Changing a nanobody's interface with an AbiTii domain-containing protein

This site on an AbiTii domain-containing protein mixes aromatic and aliphatic side chains with charged residues and polar backbone groups. A nanobody must cover the nonpolar surface without stripping water from polar groups and leaving them unpaired.

Target sequence: MSSNHIFFLQEVINDLIKTDGSIEPALFKLNYFARLIKNQELLDYTDAEINGYKGKEPPGYRKAIATLTVTLQSGAYSQIKEVPISMLEEPFNTHFLYQGVYEGIKVIESMGLKSHKNDSPLIRVDLPLEMIPYIQPAALKLYRSNISIQVVGAMITANANIIIQIPSTVKSKLLAFCMELADHFGYDIEIKSFNEKQTVNNHFVTNYIKNEITNNGDGNVNNTGNDSNLEATIAVKAPD

Starting nanobody: EVQLVESGGGLVQAGGSLRLSCVASGIILSNNALAWYRQPPGNERDWVATIFGGFTFYADSVKGRFTVSRDNAKNTLYLQMNSLEPEDTATYYCWDNKNKIWGQGTLVTVSS

Structure prediction before any mutation:
């Protein structure tokens, strides 16, 4: 039996436009909407944003450009230096270019508040010692002089700005999604009416999520003329 | 709280196989460098294998016989041990490099 519920889209929009509010209430309401319309793509997306990306890759807006730094030792002295990831041998020179943020949205919002109160980096991956032999040739090429030096540690960090940017990006994408829903179905969405054309209506919703929010389509290059975009597309093509 | 629990150890004849598991609770393993170590009786803990970012690394003594892998959906690290030798007898530990924690260990005994 079809539900005779009305989903009030304006309540989601109100949550999203609050300047000081969490976006988690909007995510819960859209998770509920996904259950009412039986849309698995919206359900999976909202669940992952609420609870974290467990066992799957997060969307691109959750991936930050990574920086590799090494600890160089020479006798009693040591220093921390950057090594371009592109100087590493294949496959490390492409695999470590981006670091993903897997935590749910409420954790990320909490991290953003802490970031404002101190300068500590929030995204850090200490490399295992087994990685040193794969880093050392690049580091020595860049920094070797007459003094013997050795890499004794390495880490990957990412720009903490992504912690602030993720909630804003989700808010923007969800607001655009809500406006598309309103344009297509109205602000008062009668679930019974939606479900009478469930396949067609859910095809619209699913395609929007895949193409506009997660960008999980085919990964093909959209010919933008941006050289950095072209290089990223080439890297995606390599793993098969 | 945060815990790594190994299982799958036991007694096996030389030439046999075992698969060890290490299940994490209280943490998400997906980006962590994870390793297996082993401690032979009366000896220090030796590195066996590491998995990081989809890359695997092995001690020379186990290369070709052991395979490390993980299942991020199950939050589990595995060690497949084939062609076991009596020298592989040890307590096997998993290690999470990010959180700097060890599991409790699982005993593997390889009889001749």
């Amino acid at each position: 039996m079809s539900s005779n519920h009305i989903f009030f889209l304006q309540e989601v929009i109100n949550d999203l436009i609050k300047t000081d509010g969490s976006i988690e209430p909007a995510l819960f309401k859209l998770n509920y909407f996904a259950r009412l319309i039986k849309n698995q793509e919206l359900l999976d997306y909202t669940d992952a944003e609420i609870n974290g990306y467990k066992g799957k890759e997060p969307p691109g807006y959750r991936k930050a450009i990574a920086t590799l730094t090494v600890t160089l030792q020479s006798g009693a002295y040591s220093q921390i230096k950057e090594v371009p990831i592109s100087m590493l041998e294949e496959p490390f020179n492409t695999h470590f270019l981006y670091q993903g943020v897997y935590e749910g949205i409420k954790v990320i919002e909490s991290m953003g508040l802490k970031s404002h109160k101190n300068d500590s980096p929030l995204i850090r991956v200490d490399l295992p010692l087994e990685m040193i032999p794969y880093i050392q040739p690049a580091a020595l090429k860049l920094y070797r002089s007459n003094i013997s030096i050795q890499v004794v540690g390495a880490m990957i960090t990412a720009n903490a700005n992504i912690i602030i940017q993720i909630p804003s990006t989700v808010k923007s994408k969800l607001l655009a999604f809500c406006m598309e829903l309103a344009d297509h179905f109205g602000y008062d969405i009668e679930i019974k009416s939606f479900n009478e054309k469930q396949t067609v209506n859910n095809h619209f919703v699913t395609n929007y999520i895949k193409n506009e929010i997660t960008n999980n389509g085919d990964g093909n290059v959209n010919n933008t003329g941006n050289d950095s975009n072209l290089e990223a597309t080439i890297a995606v093509k390599a793993p098969d | 709280e945060v815990q790594l629990v190994e299982s799958g150890g036991g007694l096996v004849q030389a030439g046999g196989s075992l698969r060890l598991s290490c299940v994490a609770s209280g943490i998400i393993l997906s980006n962590n460098a994870l390793a297996w170590y082993r401690q032979p009786p009366g000896n220090e803990r030796d590195w066996v294998a590491t998995i990081f970012g989809g890359f695997t690394f092995y001690a020379d003594s186990v290369k070709g016989r052991f395979t490390v892998s993980r299942d991020n959906a199950k939050n589990t690290l595995y060690l497949q041990m084939n062609s076991l030798e009596p020298e592989d007898t040890a307590t096997y530990y998993c290690w999470d490099n990010k959180n700097k924690i060890w599991g409790q260990g699982t005993l593997v005994t390889v009889s001749s």

All structures and effects on binding here are computed, not measured. Numbering is sequential along each chain, rather than by an antibody scheme, and residues belong to the binder unless marked as the target's. Each mutant is made from the baseline, the best design so far.

1. T50R replaces a small CDR2 residue that rests against target P128. This mutant is predicted to bind far more weakly than the baseline and is dropped. No reliable bound structure emerges, but arginine may simply be too long for the space.

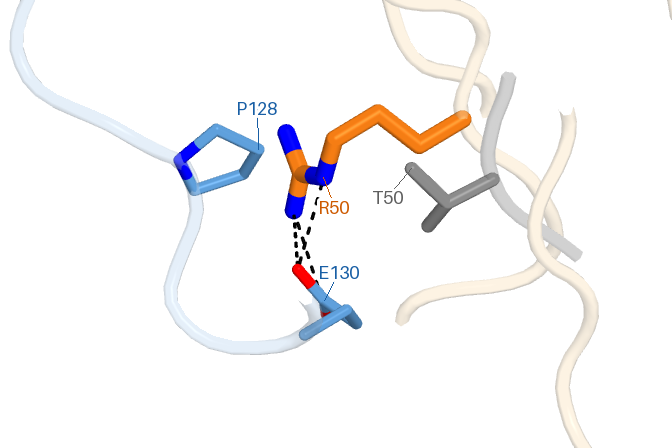
T50R near target P128 and E130, with the old side chain gray, the new one orange and target residues blue. The close-ups each come from a single predicted structure, whose polar contacts are dashed; the text goes by what most predictions agree on, which may be fewer bonds.

2. In CDR1, N31 lies against target Y102. If N31T is introduced, binding is expected to improve, so this becomes the baseline. The binder shifts, T31 meets target V125, and F55 leaves target F96. Threonine's methyl group plausibly suits the nonpolar valine.

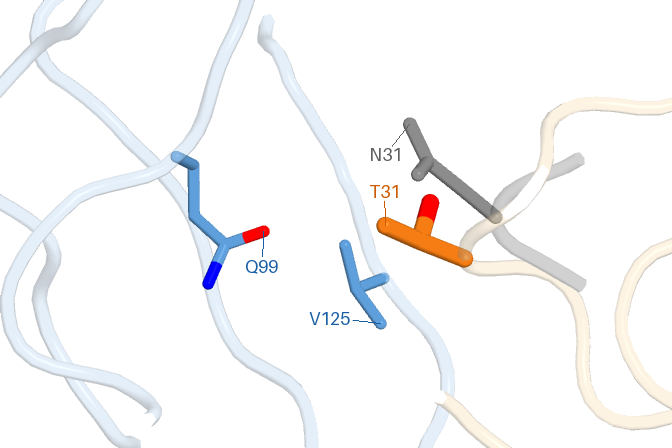
N31T near target Q99 and V125, with the old binder laid onto the new pose.

3. F52H+T56V+Y58W alters CDR2, where F52 sits among target F96, V125, L127, P128 and M131, while T56 and Y58 make no lasting contact. With these changes applied, predicted binding is greatly reduced, and the baseline stays. The mutant cannot be placed confidently. Polar histidine in a hydrophobic patch is a likely cause, though the other changes may contribute.

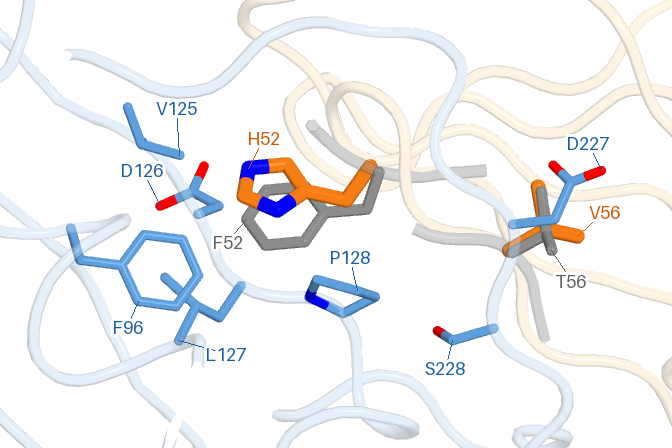
F52H and T56V laid onto the earlier pose, near target F96, V125, L127 and P128.

4. S30L+G53R enlarges residues that only graze target Y102 and H95, respectively. This mutant is a keeper, predicted to bind better. In a shifted pose, L30 leans on target Y102, while R53 lies against target F96 and hydrogen-bonds to target Q99. F55 regains target F96, although T31 loses target V125 and F52 loses target M131. Either longer side chain could help by reaching more surface.

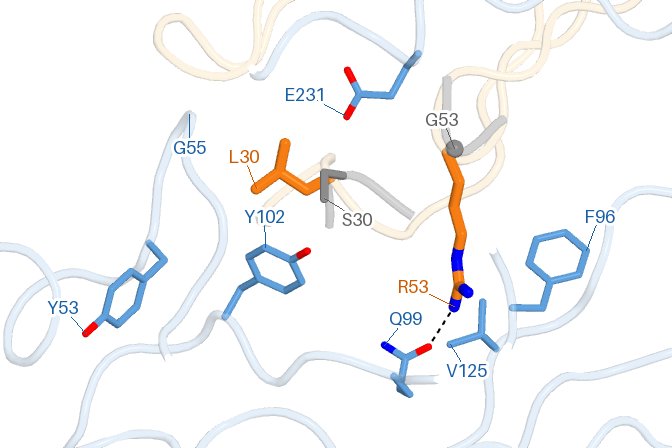
S30L and G53R near target F96, Q99 and Y102.

5. R53S+G54E replaces the arginine engaging target F96 and Q99 and a glycine that brushes target I234. Relative to the baseline, the modelled interaction is weaker, so the pair is discarded. S53 hydrogen-bonds to target H95, E54 rests against that histidine, and F52 recovers target M131. These gains apparently cannot replace arginine's contacts, or the added negative charge carries its own cost.

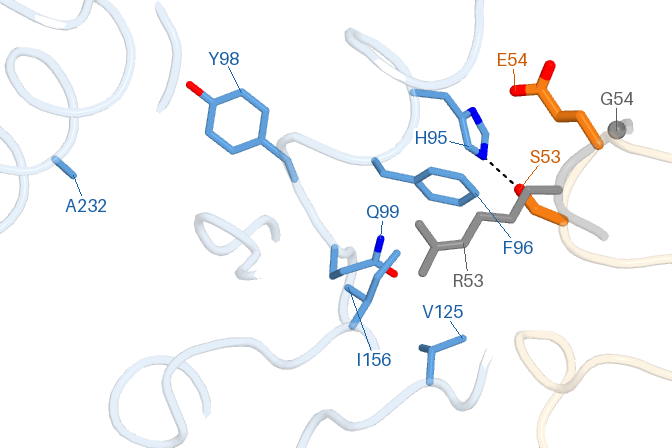
R53S and G54E near target H95, F96 and Q99.

6. L29V+N32D changes CDR1 residues with no steady hold on the target. The computed verdict is favorable, and both carry forward. V29 still has no partner, D32 just grazes target V125, and F52 regains target M131. The contacts explain little, since that last gain also appears in the weaker mutant 5.

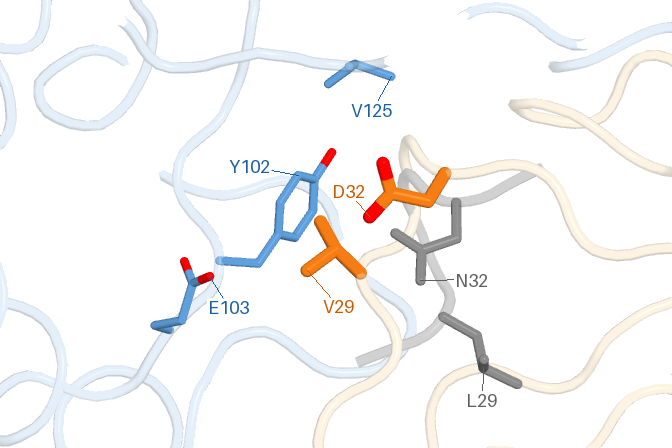
L29V and N32D near target Y102, E103 and V125.

7. I28L swaps isomers at a CDR1 position without lasting target contact. This mutant is predicted to bind about as strongly as the baseline, which is retained. L28 also stays off the target, so moving the side chain's branch probably matters little.

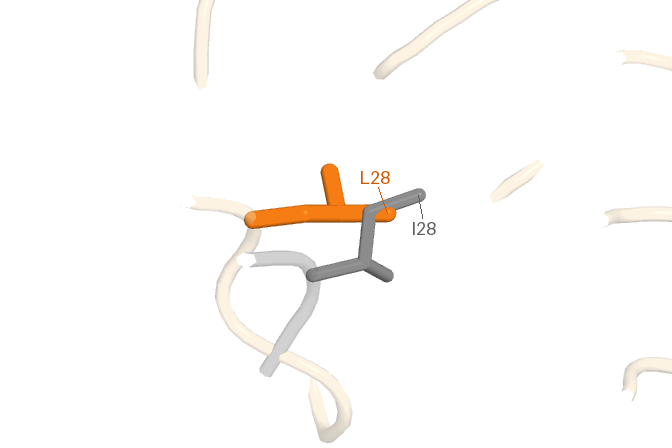
I28L, with no target residue close enough to draw.

8. T56 has no stable partner, whereas F57 lies against target E130, M131 and Y134. If T56R+F57W is introduced, binding is expected to weaken, so neither change is kept. W57 retains those neighbors and R56 skims target D227 through L230, but the binder moves and T50 loses target P128. The larger ring or the arginine may disturb the fit.

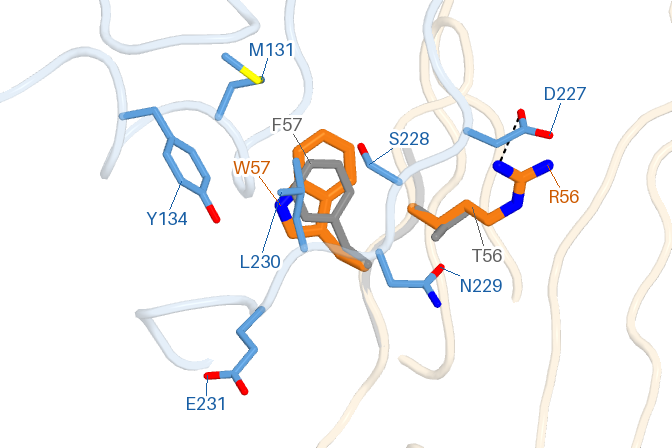
T56R and F57W near target M131, Y134 and D227 through E231, with the old binder laid onto the new pose.

9. G54H+F57I+N97V replaces a glycine now without steady contact, the ring against target E130, M131 and Y134, and a CDR3 asparagine hydrogen-bonded to the backbone of target D126. With these applied, predicted binding falls sharply, and the baseline stands. In a shifted pose, H54 brushes target G225 and S228, I57 loses target Y134, and V97 trades the hydrogen bond for contact with target P128. These losses probably outweigh a hydrogen bond gained between framework W47 and target E130.

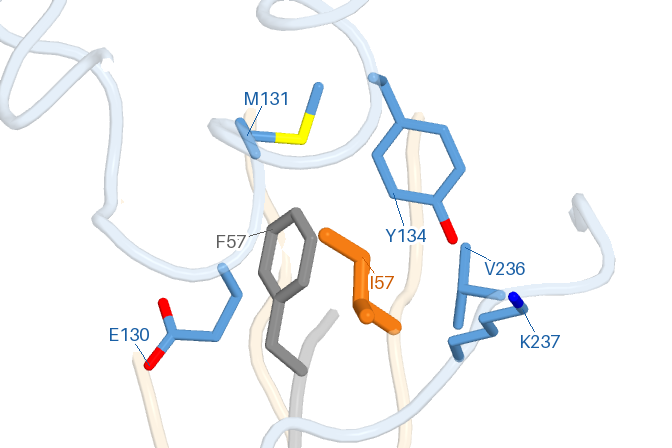
F57I near target E130, M131 and Y134.

10. T50S+F52I trims T50, which touches target P128 and now hydrogen-bonds to target E130, and removes the ring from the hydrophobic patch around target L127. This mutant is one to drop, predicted to bind far worse. Its placement is uncertain, but smaller side chains may leave the patch poorly filled.

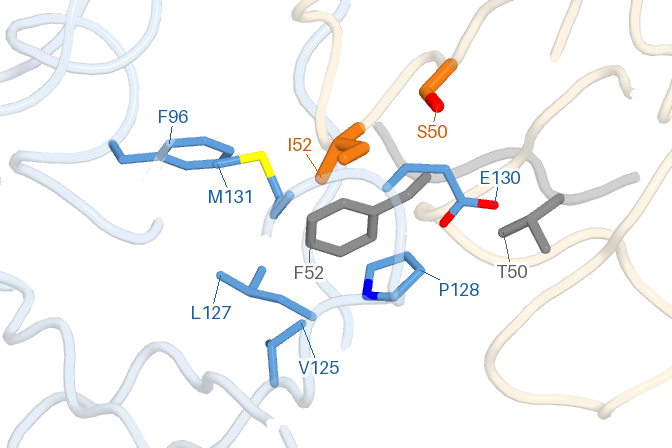
T50S and F52I near target F96, L127, P128 and E130.

11. I27V+A33I+F52V alters I27, without steady contact, A33, against target P128, and F52 in its hydrophobic patch. Relative to the baseline, the modelled interaction is far weaker, and the changes are discarded. V27 stays free and I33 keeps target P128, but V52 reaches only target F96 and M131. As the binder shifts, T31, T50 and F55 lose contacts while V29, W47 and R53 gain others. An underfilled patch or crowding at position 33 could be responsible.

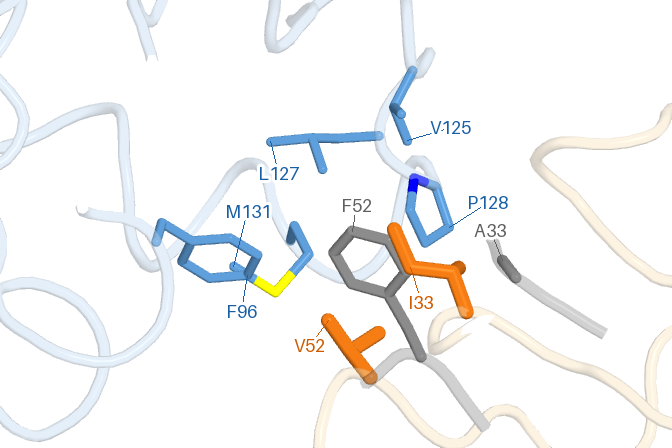
A33I and F52V near target F96, V125, L127, P128 and M131.

12. F52I+G54Y removes the ring beside target F96 and L127 and adds one at the unengaged G54. The computed verdict is strongly unfavorable, leaving the baseline unchanged. No dependable complex is available to inspect. Every mutant lacking F52 has fared similarly, suggesting that its shape matters as well as its hydrophobicity.

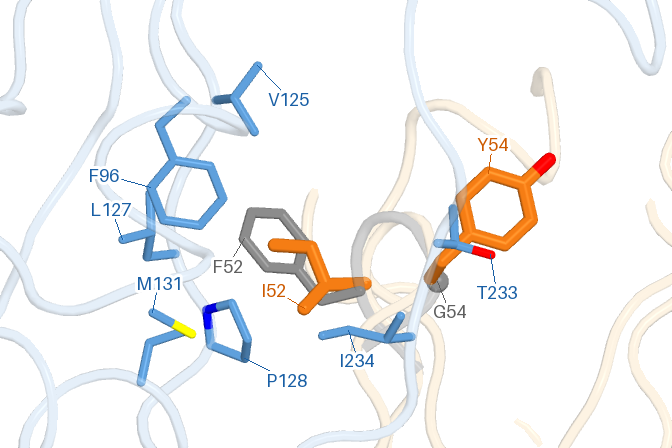
F52I and G54Y laid onto the earlier pose, near target F96, L127, M131 and I234.

13. G54K+T56D+F57W puts charges at two unengaged positions and enlarges the ring against target E130, M131 and Y134. This mutant is predicted to bind more weakly than the baseline and is set aside. The pose shifts, K54 meets target H95, D56 remains free, and W57 adds target P128. These contacts do not explain the decline, though F57W, shared with mutant 8, is a suspect.

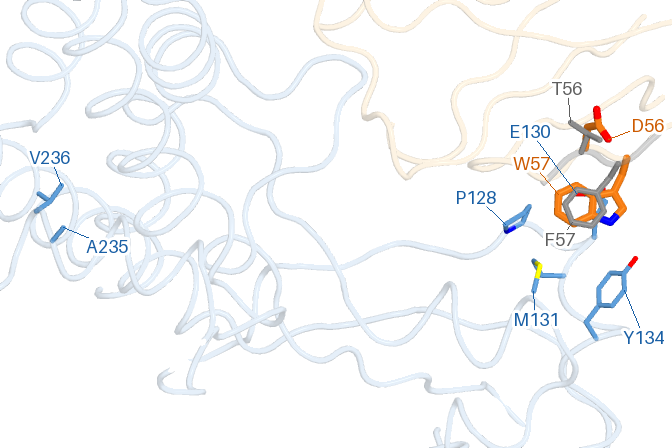
T56D and F57W near target P128, E130, M131 and Y134.

14. V29 and CDR3's K98 lack steady partners, while L30 rests on target Y102. If V29S+L30E+K98N is introduced, binding is expected to improve, making this the baseline. S29 grazes target E103. E30 keeps target Y102, adds target K54 and hydrogen-bonds to the backbone of target G55, while N98 bonds to the backbone of target R124 and D126. These bonds, and glutamate's charge near a lysine, plausibly help, though no single change can be credited.

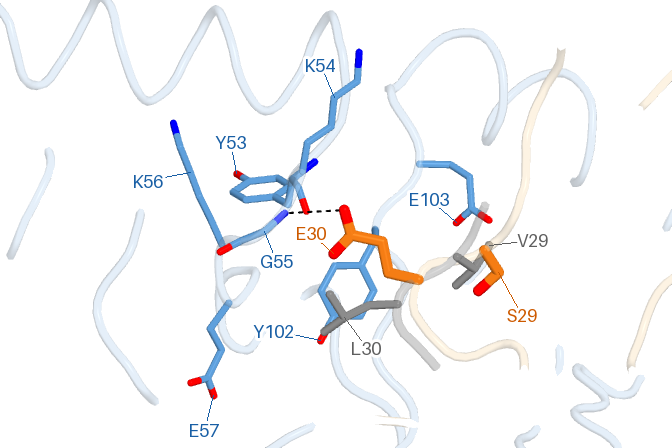
V29S and L30E near target K54, G55, Y102 and E103.

15. T31 now hydrogen-bonds to target Q99 and lies against target Q99 and Y102. With T31S applied, predicted binding is roughly maintained, and the baseline stays. S31 preserves the hydrogen bond and rests against target V125 instead, suggesting that the shared hydroxyl is enough here.

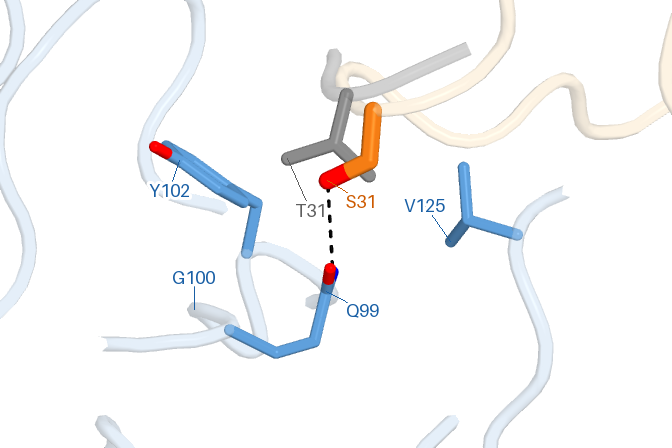
T31S near target Q99, Y102 and V125.

The best design is mutant 14, predicted to bind far better than the start, with a confidently modelled interface. It carries L29S+S30E+N31T+N32D+G53R+K98N.

Final nanobody: EVQLVESGGGLVQAGGSLRLSCVASGIISETDALAWYRQPPGNERDWVATIFRGFTFYADSVKGRFTVSRDNAKNTLYLQMNSLEPEDTATYYCWDNNNKIWGQGTLVTVSS

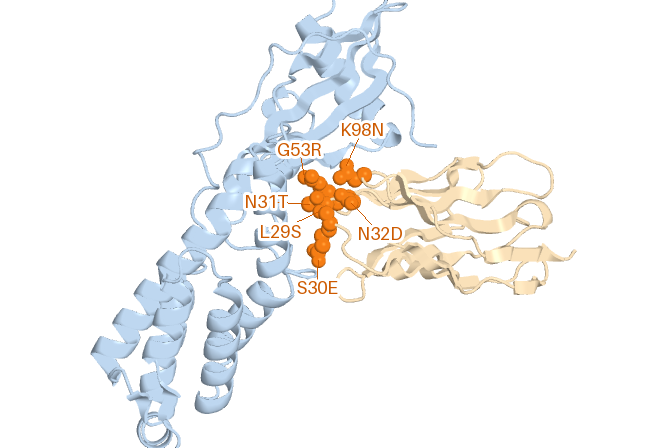
The final complex, with the target pale blue, the binder pale orange and side chains that differ from the start as orange spheres.

The predictions favor an aromatic CDR2 core: F52 in the patch around target L127, F55 against target P91, F92, H95 and F96, and F57 against target E130 and M131. Compact A33 and T50 sit against target P128, with W47 beside target E130.

Around this core, they favor side chains that hydrogen-bond: threonine or serine at 31 and arginine at 53 for target Q99, and glutamate at 30 and asparagines at 97 and 98 for the target's backbone. In the final model, I27 also touches target V107, and K100 forms a salt bridge with target D126.

They disfavor arginine at 50, histidine or branched aliphatic residues at 52, and tryptophan or isoleucine at 57, although positions 52 and 57 change only alongside others. Overall, the predictions favor preserving the phenylalanine core and adding well-matched polar contacts at its rim.